Designing a nanobody against a WG repeat-containing protein

The chemical problem at this site is how to cover a patch of aliphatic, aromatic and methionine side chains that has charged residues scattered around it. Burying greasy surface generally pays, while burying a charge without a partner generally costs. The target is a WG repeat-containing protein, possibly just one domain of it, and the binder is a nanobody. All structures and binding effects here are computed, and none is measured.

Target sequence: MKNNQAVFDIFFDNIARYDNFISVTIANKIGVMDENLNWLILPKFEEFKKLGKNHYQITLDGKIGLLDGNLHTILEPKYDYIGENFINGFAKIGLNDKYGFIGENGEIIEPRFDF

Starting nanobody: QVQLVESGGGLVQAGGSLRLSCAASGRTSSILLMGWFRQAPGKEREFVAVVSVNTGNTDYAHSVKGRFTISRDNAKNTVYLQMNSLKPEDTAVYYCAVLSGVSPDSLRLYWGQGTQVTVSS

Backbone model:
Amino acid sequence: MKNNQAVFDIFFDNIARYDNFISVTIANKIGVMDENLNWLILPKFEEFKKLGKNHYQITLDGKIGLLDGNLHTILEPKYDYIGENFINGFAKIGLNDKYGFIGENGEIIEPRFDF
Amino acid sequence: QVQLVESGGGLVQAGGSLRLSCAASGRTSSILLMGWFRQAPGKEREFVAVVSVNTGNTDYAHSVKGRFTISRDNAKNTVYLQMNSLKPEDTAVYYCAVLSGVSPDSLRLYWGQGTQVTVSS
Repeated sequence: MKNNQAVFDIFFDNIARYDNFISVTIANKIGVMDENLNWLILPKFEEFKKLGKNHYQITLDGKIGLLDGNLHTILEPKYDYIGENFINGFAKIGLNDKYGFIGENGEIIEPRFDF
Repeated sequence: QVQLVESGGGLVQAGGSLRLSCAASGRTSSILLMGWFRQAPGKEREFVAVVSVNTGNTDYAHSVKGRFTISRDNAKNTVYLQMNSLKPEDTAVYYCAVLSGVSPDSLRLYWGQGTQVTVSS
């Protein structure tokens, strides 16, 4: 038998825990809070996920960027691609079918290579 | 628990303005974020604007930036959305939302019943 109560469709309330942060998803936008529930990033990212031990991959307006472990931007969200891991301290980044590299500390070789 | 009452919706001509209000009552001492979201028929509910309670920092959807302004009256636990330069594509049901809690395990998202905004050409 059907329940007679109204059922409200609550879109994408998700809370996820990372190291010292929690993420909160509201209507497909991701924000980040510290453990004391202070907002560090208001809901804006389409994706927020860990990359390696101490970095976070973000997606904003369909473009990929990178934050360090303290949520400081080390790669602005302007890229089409980032590699899954740091290898010898660098991850591949891509833009417009060219490739470059981003280091764990923000050292960047802007995309210009075909490899 | 938190109760939300929206008001201010209606019919307006393109280029016009409306101001929405959302009053929060109940257990309001733990409110962390207040905001506005909207849903047009056949579309997903989308972000419009948010304001953080502690800092007053705001953020907006790209489609409304420069036209809409979110503001808050701390004394009344009320959030407003000033909507200027309205376009037919702003037509939607507008929902007030509040995130509240004192620990990660107690976080809850509350929604209002919505208020219709219709922008005619």

Numbering runs sequentially along each chain, without an antibody scheme. Every mutation is in the nanobody, and each step is compared with the template, meaning the best design so far.

Step 1 mutates serine 103 to methionine in CDR3, where the serine grazes the target's Leu37. With this mutation, the binder is predicted to bind far less avidly. No reliable pose emerges, so it is only a guess that the loop lacks room for a long side chain.

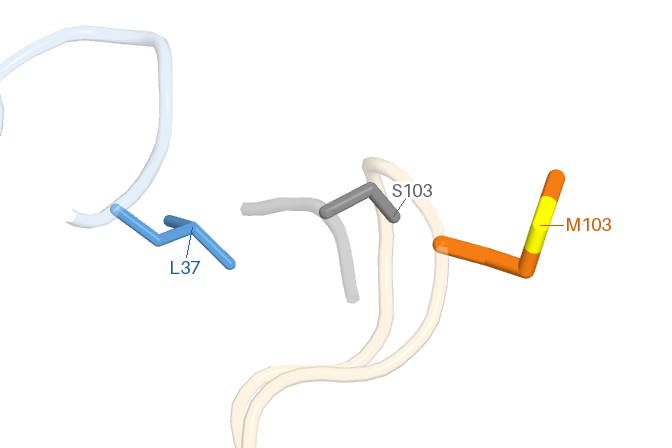
Serine 103 to methionine, laid onto the template's pose near the target's Leu37, with the old side chain gray, the new one orange and target residues blue. The close-ups each come from a single predicted structure, whose polar contacts are dashed; some don't hold up in repeat predictions, and the text doesn't count them.

Step 2 changes leucine 32 to asparagine in CDR1. The leucine lies against the target's Met33 and Leu37 and makes a backbone hydrogen bond to its Trp39. Scored against the template, the variant's predicted binding is about equivalent. The asparagine hydrogen-bonds to Trp39 and the Leu37 backbone, which perhaps offsets the lost packing.

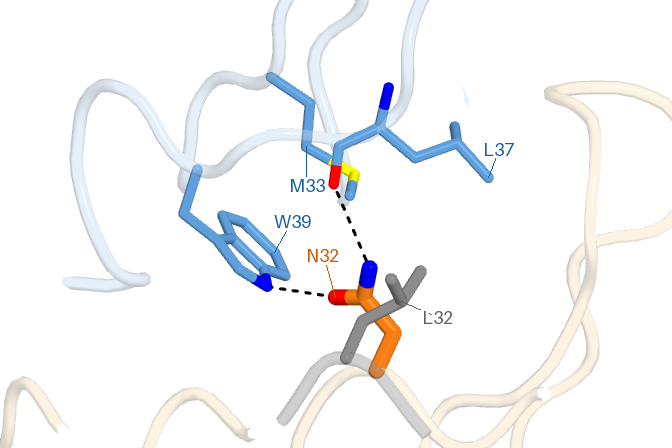
Leucine 32 to asparagine, with the target's Met33, Leu37 and Trp39.

Step 3 takes valine 50 to leucine in CDR2, where the valine just reaches the target's Leu42. For this binder, the mutation is predicted to be roughly binding-neutral. The leucine settles against Leu42 and Pro43, but the nanobody's Arg45 leaves the target's Phe11, so gain and loss may cancel.

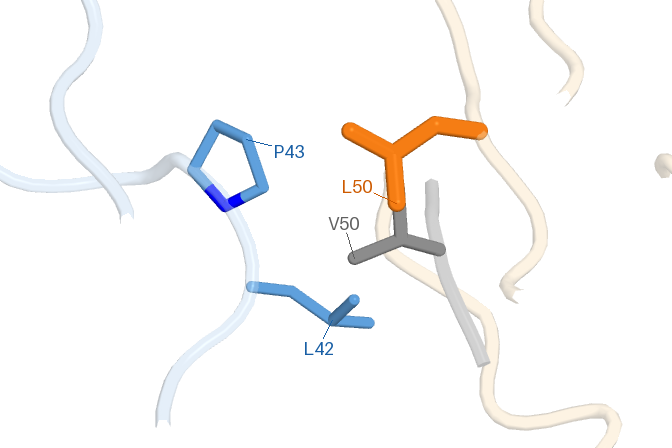
Valine 50 to leucine, with the target's Leu42 and Pro43.

Step 4 mutates valine 102 to tyrosine in CDR3, replacing a residue that skims the target's Leu37. In this variant, modelled recognition of the target is essentially intact. The ring also only skims Leu37, suggesting its bulk goes unused. The nanobody's Leu32 and Arg45 lose the target's Met33 and Phe11, respectively.

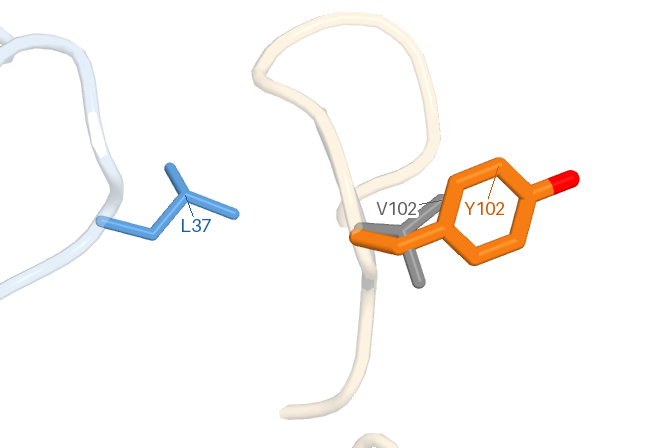
Valine 102 to tyrosine beside the target's Leu37, with the old binder laid onto the new pose.

Step 5 pairs leucine 33 to phenylalanine in CDR1 with proline 104 to glutamine in CDR3. The leucine rests on the target's Trp39 and Pro43, the proline on its Ile22 and Leu37. With both mutations, the binder is expected to bind far less avidly, and it has no dependable pose. Either the stiff ring or a polar amide on a greasy patch could be responsible.

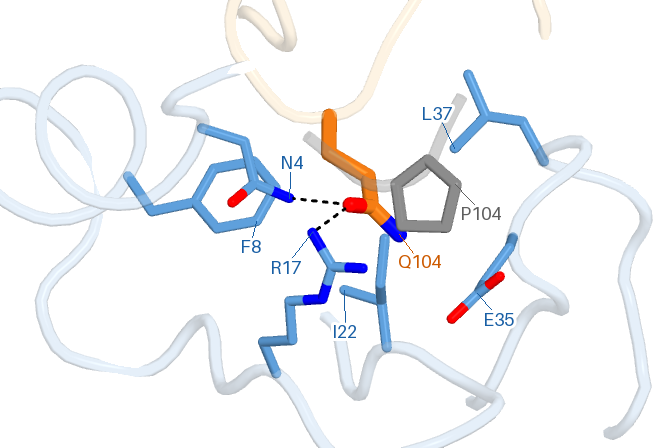
Proline 104 to glutamine, with target residues including Arg17, Ile22 and Leu37.

Step 6 changes leucine 109 to glutamate in CDR3, where the leucine covers the target's Ile26. Against the template, predicted binding is judged worse. The glutamate merely brushes Phe11, Phe12 and Thr25 through Ala27, although the nanobody's Trp111 gains contact with Ala27. A carboxylate is probably a poor cover for this largely nonpolar surface.

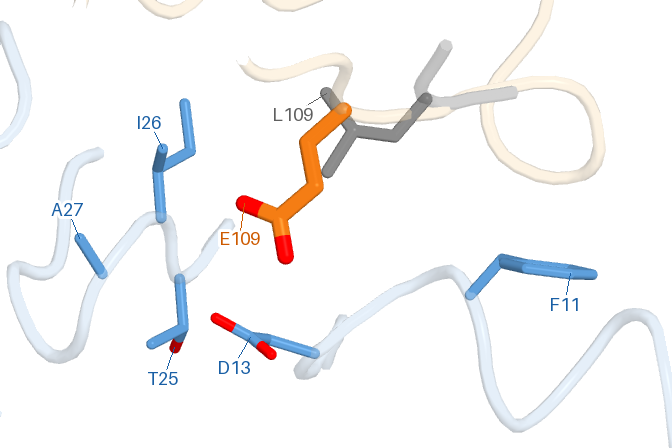
Leucine 109 to glutamate, with the target's Phe11, Asp13, Thr25, Ile26 and Ala27.

Step 7 takes leucine 32 to tyrosine, at the position touching the target's Met33, Leu37 and Trp39. This mutation is predicted to hinder binding. The same packing partners and backbone hydrogen bond remain, so the contacts offer no explanation. Since asparagine is tolerated, size may matter more here than polarity.

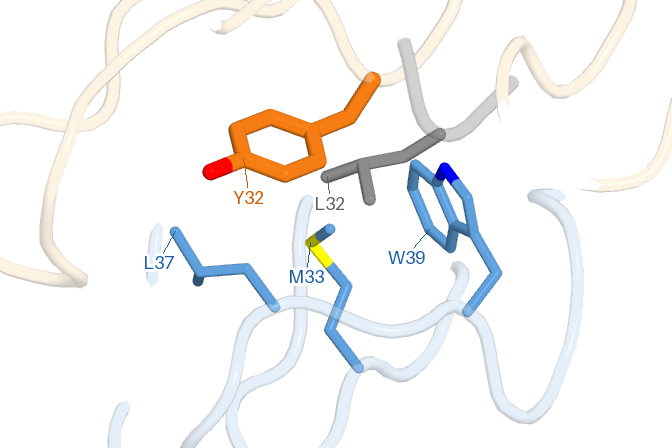
Leucine 32 to tyrosine, with the target's Met33, Leu37 and Trp39.

Step 8 mutates leucine 33 to methionine, over the target's Trp39 and Pro43. Computed recognition is about unchanged. The methionine keeps both partners and reaches Ile26, while the nanobody's Arg45 loses the target's Phe11. A flexible hydrophobe of similar size seems an even trade.

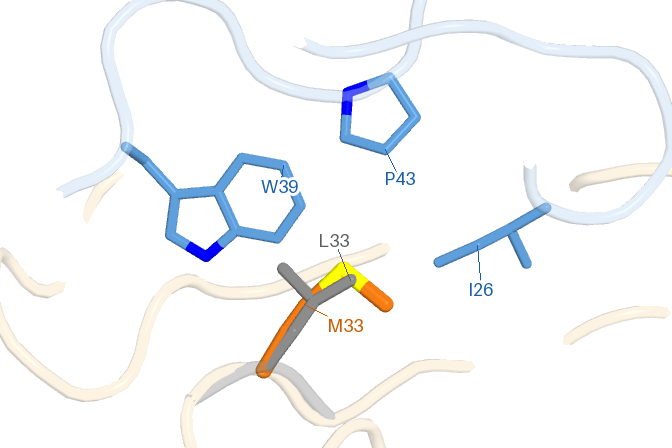
Leucine 33 to methionine near the target's Ile26, Trp39 and Pro43, with the old binder laid onto the new pose.

Step 9 combines leucine 33 to tryptophan with aspartate 59 to valine in CDR2. The leucine sits on the target's Trp39 and Pro43, and the aspartate lightly touches its Leu42, Pro43 and Lys44. With this pair, the binder is predicted to bind less avidly. The tryptophan meets Ile26, Met33 and Trp39, the valine meets Leu42, and the pose shifts. Among other changes, the nanobody's Glu44 gains a salt bridge to the target's Lys29, but the binder's Leu32 loses its backbone hydrogen bond. The indole may be too bulky, though neither mutation is isolated.

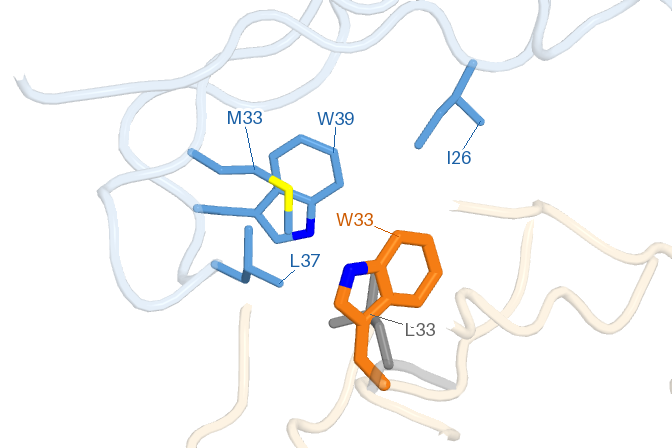
Leucine 33 to tryptophan near the target's Ile26, Met33, Leu37 and Trp39, with the old binder laid onto the new pose.

Step 10 changes glycine 101 to leucine in CDR3, where the glycine makes glancing contact with the target's Leu37. The variant's predicted binding is judged far worse, and it cannot be placed with confidence. The loop may need glycine's tiny size or its unusual backbone freedom.

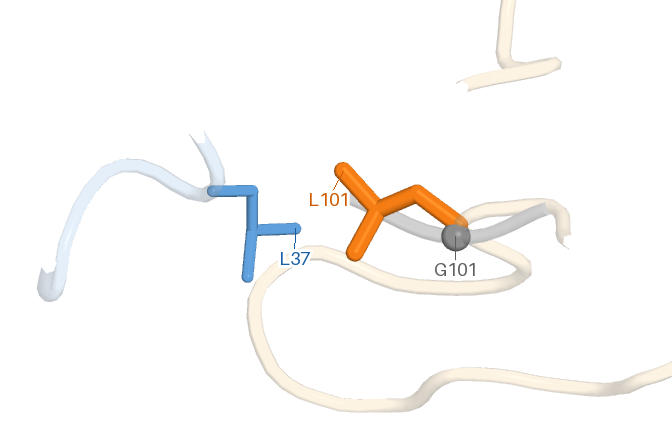
Glycine 101 to leucine, laid onto the template's pose near the target's Leu37.

Step 11 takes leucine 99 to phenylalanine in CDR3, where the leucine presses against the target's Trp39. For this binder, the mutation is predicted to hinder binding severely. There is no trustworthy pose to inspect, but the space beside Trp39 may be too tight for a ring.

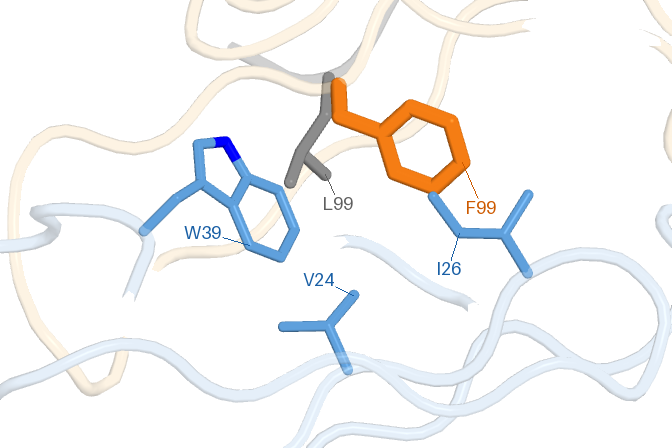
Leucine 99 to phenylalanine, laid onto the template's pose near the target's Val24, Ile26 and Trp39.

Step 12 mutates aspartate 59 to glycine, at the fringe of the target's Leu42, Pro43 and Lys44. Modelled recognition is better, and this variant becomes the template. The glycine keeps only a faint contact with Leu42. Removing a carboxylate from beside nonpolar residues may ease the cost of shedding water. Valine also removes it in step 9, but the accompanying tryptophan could mask any benefit.

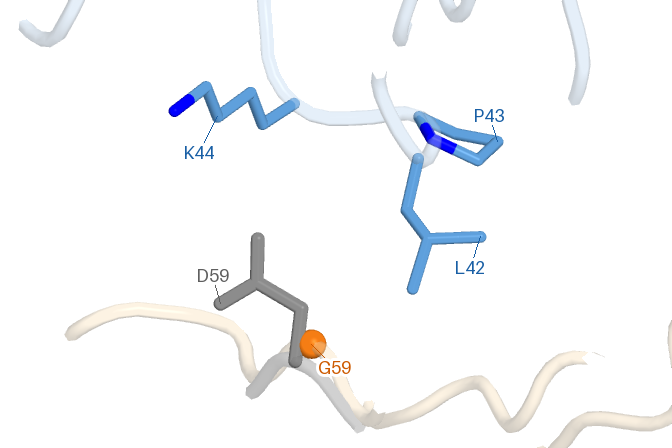
Aspartate 59 to glycine, with the target's Leu42, Pro43 and Lys44.

Step 13 changes glycine 101 to tyrosine, again at the edge of the target's Leu37. With this mutation, the binder is expected to bind far less avidly. As with leucine, no credible pose appears, which suggests that aliphatic and aromatic bulk are equally unwelcome.

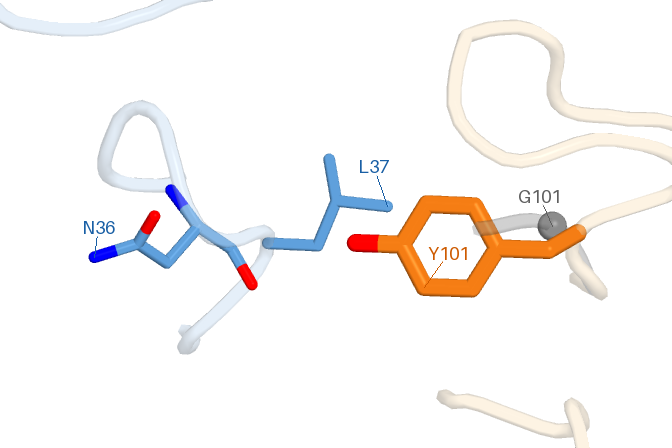
Glycine 101 to tyrosine, laid onto the template's pose near the target's Asn36 and Leu37.

Step 14 takes serine 52 to aspartate in CDR2, where the serine lies against the target's Trp39. Predicted binding is judged better than the template's, so the mutation joins Gly59 in a new template. The aspartate lies against the same tryptophan and gains no partner, leaving the improvement unexplained by contacts.

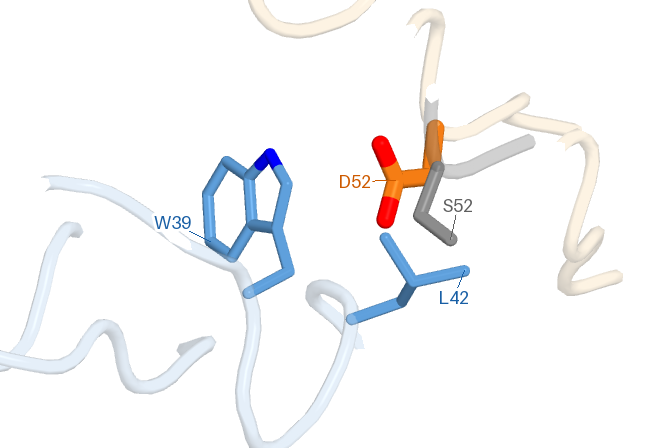
Serine 52 to aspartate, with the target's Trp39 and Leu42.

Step 15 pairs proline 104 to valine with leucine 109 to isoleucine. In the current template, the proline contacts the target's Arg17, Ile22 and Leu37, and the leucine its Ile26. Together the mutations are predicted to help binding, and both are carried forward. The valine keeps Arg17 and Ile22, while the isoleucine spans Asp13, Ile15 and Ile26. As the pose shifts, the nanobody's Leu99 gains the target's Val24 and Met33, and its Trp111 hydrogen-bonds to the target's Asp13, though its Glu44 loses a hydrogen bond to the target's Asn28. CDR3 seems to seat more fully on the hydrophobic strands, but the credit cannot be divided.

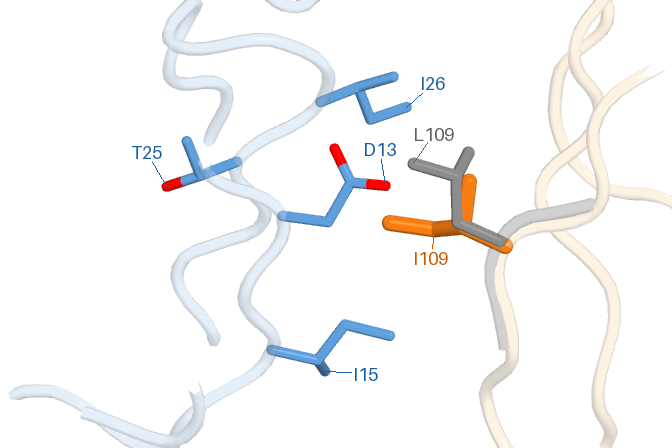
Leucine 109 to isoleucine near the target's Asp13, Ile15, Thr25 and Ile26, with the old binder laid onto the new pose.

Step 16 mutates leucine 33 to threonine, on the target's Trp39 and Pro43. In this variant, computed recognition is poorer. The threonine trades that packing for a hydrogen bond to Trp39, and the pose moves. The nanobody's Glu44 regains the target's Asn28, but the binder's Leu32 loses its backbone hydrogen bond, and Leu99 and Ile109 lose the target's Val24 and Ile15. Threonine is probably too short and polar to fill in for leucine.

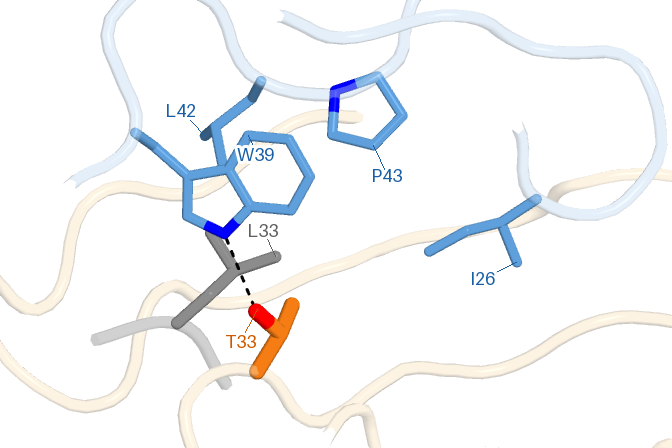
Leucine 33 to threonine, with the target's Ile26, Trp39, Leu42 and Pro43.

Step 17 changes asparagine 57 to isoleucine in CDR2, where the asparagine grazes the target's Leu42. With this mutation, the binder is expected to bind less avidly. The isoleucine still only grazes Leu42, and the pose shifts. The nanobody's Glu44 recovers its hydrogen bond, but Arg45, Leu99 and Ile109 lose the target's Phe11, Met33 and Ile15, respectively. The added grease apparently buys nothing locally while unsettling packing elsewhere.

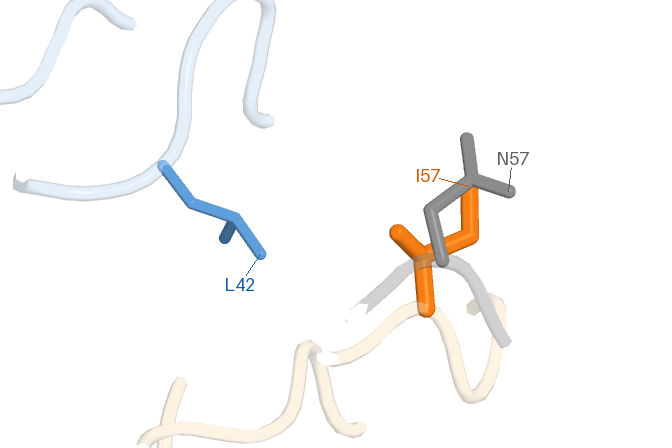
Asparagine 57 to isoleucine, with the target's Leu42.

The best design is therefore the one from step 15, carrying Asp52, Gly59, Val104 and Ile109. Its predicted binding is far better than the starting nanobody's, and its interface is modelled with confidence.

Final nanobody: QVQLVESGGGLVQAGGSLRLSCAASGRTSSILLMGWFRQAPGKEREFVAVVDVNTGNTGYAHSVKGRFTISRDNAKNTVYLQMNSLKPEDTAVYYCAVLSGVSVDSLRIYWGQGTQVTVSS

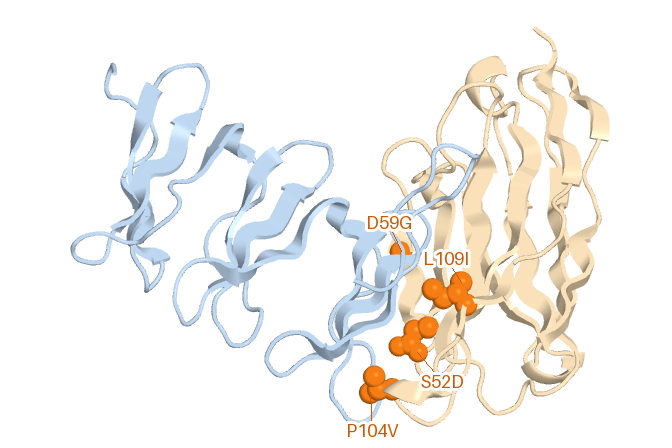
The final complex, with the target pale blue, the binder pale orange and the side chains that differ from the start as orange spheres.

The predictions favor a binder that covers this target with medium-sized aliphatic side chains. The nanobody's Leu33 and Leu99 meet the target's Trp39, with methionine an acceptable substitute at 33. Leu32, where asparagine also serves, adds a backbone hydrogen bond to that tryptophan. Val104, Leu107 and Ile109 cover the target's Ile22, Leu37, Ile15 and Ile26. In the framework, Phe37, Arg45, Phe47 and Trp111 contact the target's Phe11 and the stretch from Ile26 to Lys29. Polar links include the binder's Asp105 with the target's Arg17, and its Trp111 with the target's Asp13. In CDR2, aspartate is favored at 52 and glycine at 59.

The models argue against bulk at binder positions 101 and 103, aromatic rings at 32, 99 and possibly 33, threonine at 33, glutamate at 109 and isoleucine at 57. Enlarging a residue that only grazes the target brings no predicted gain in any of these steps.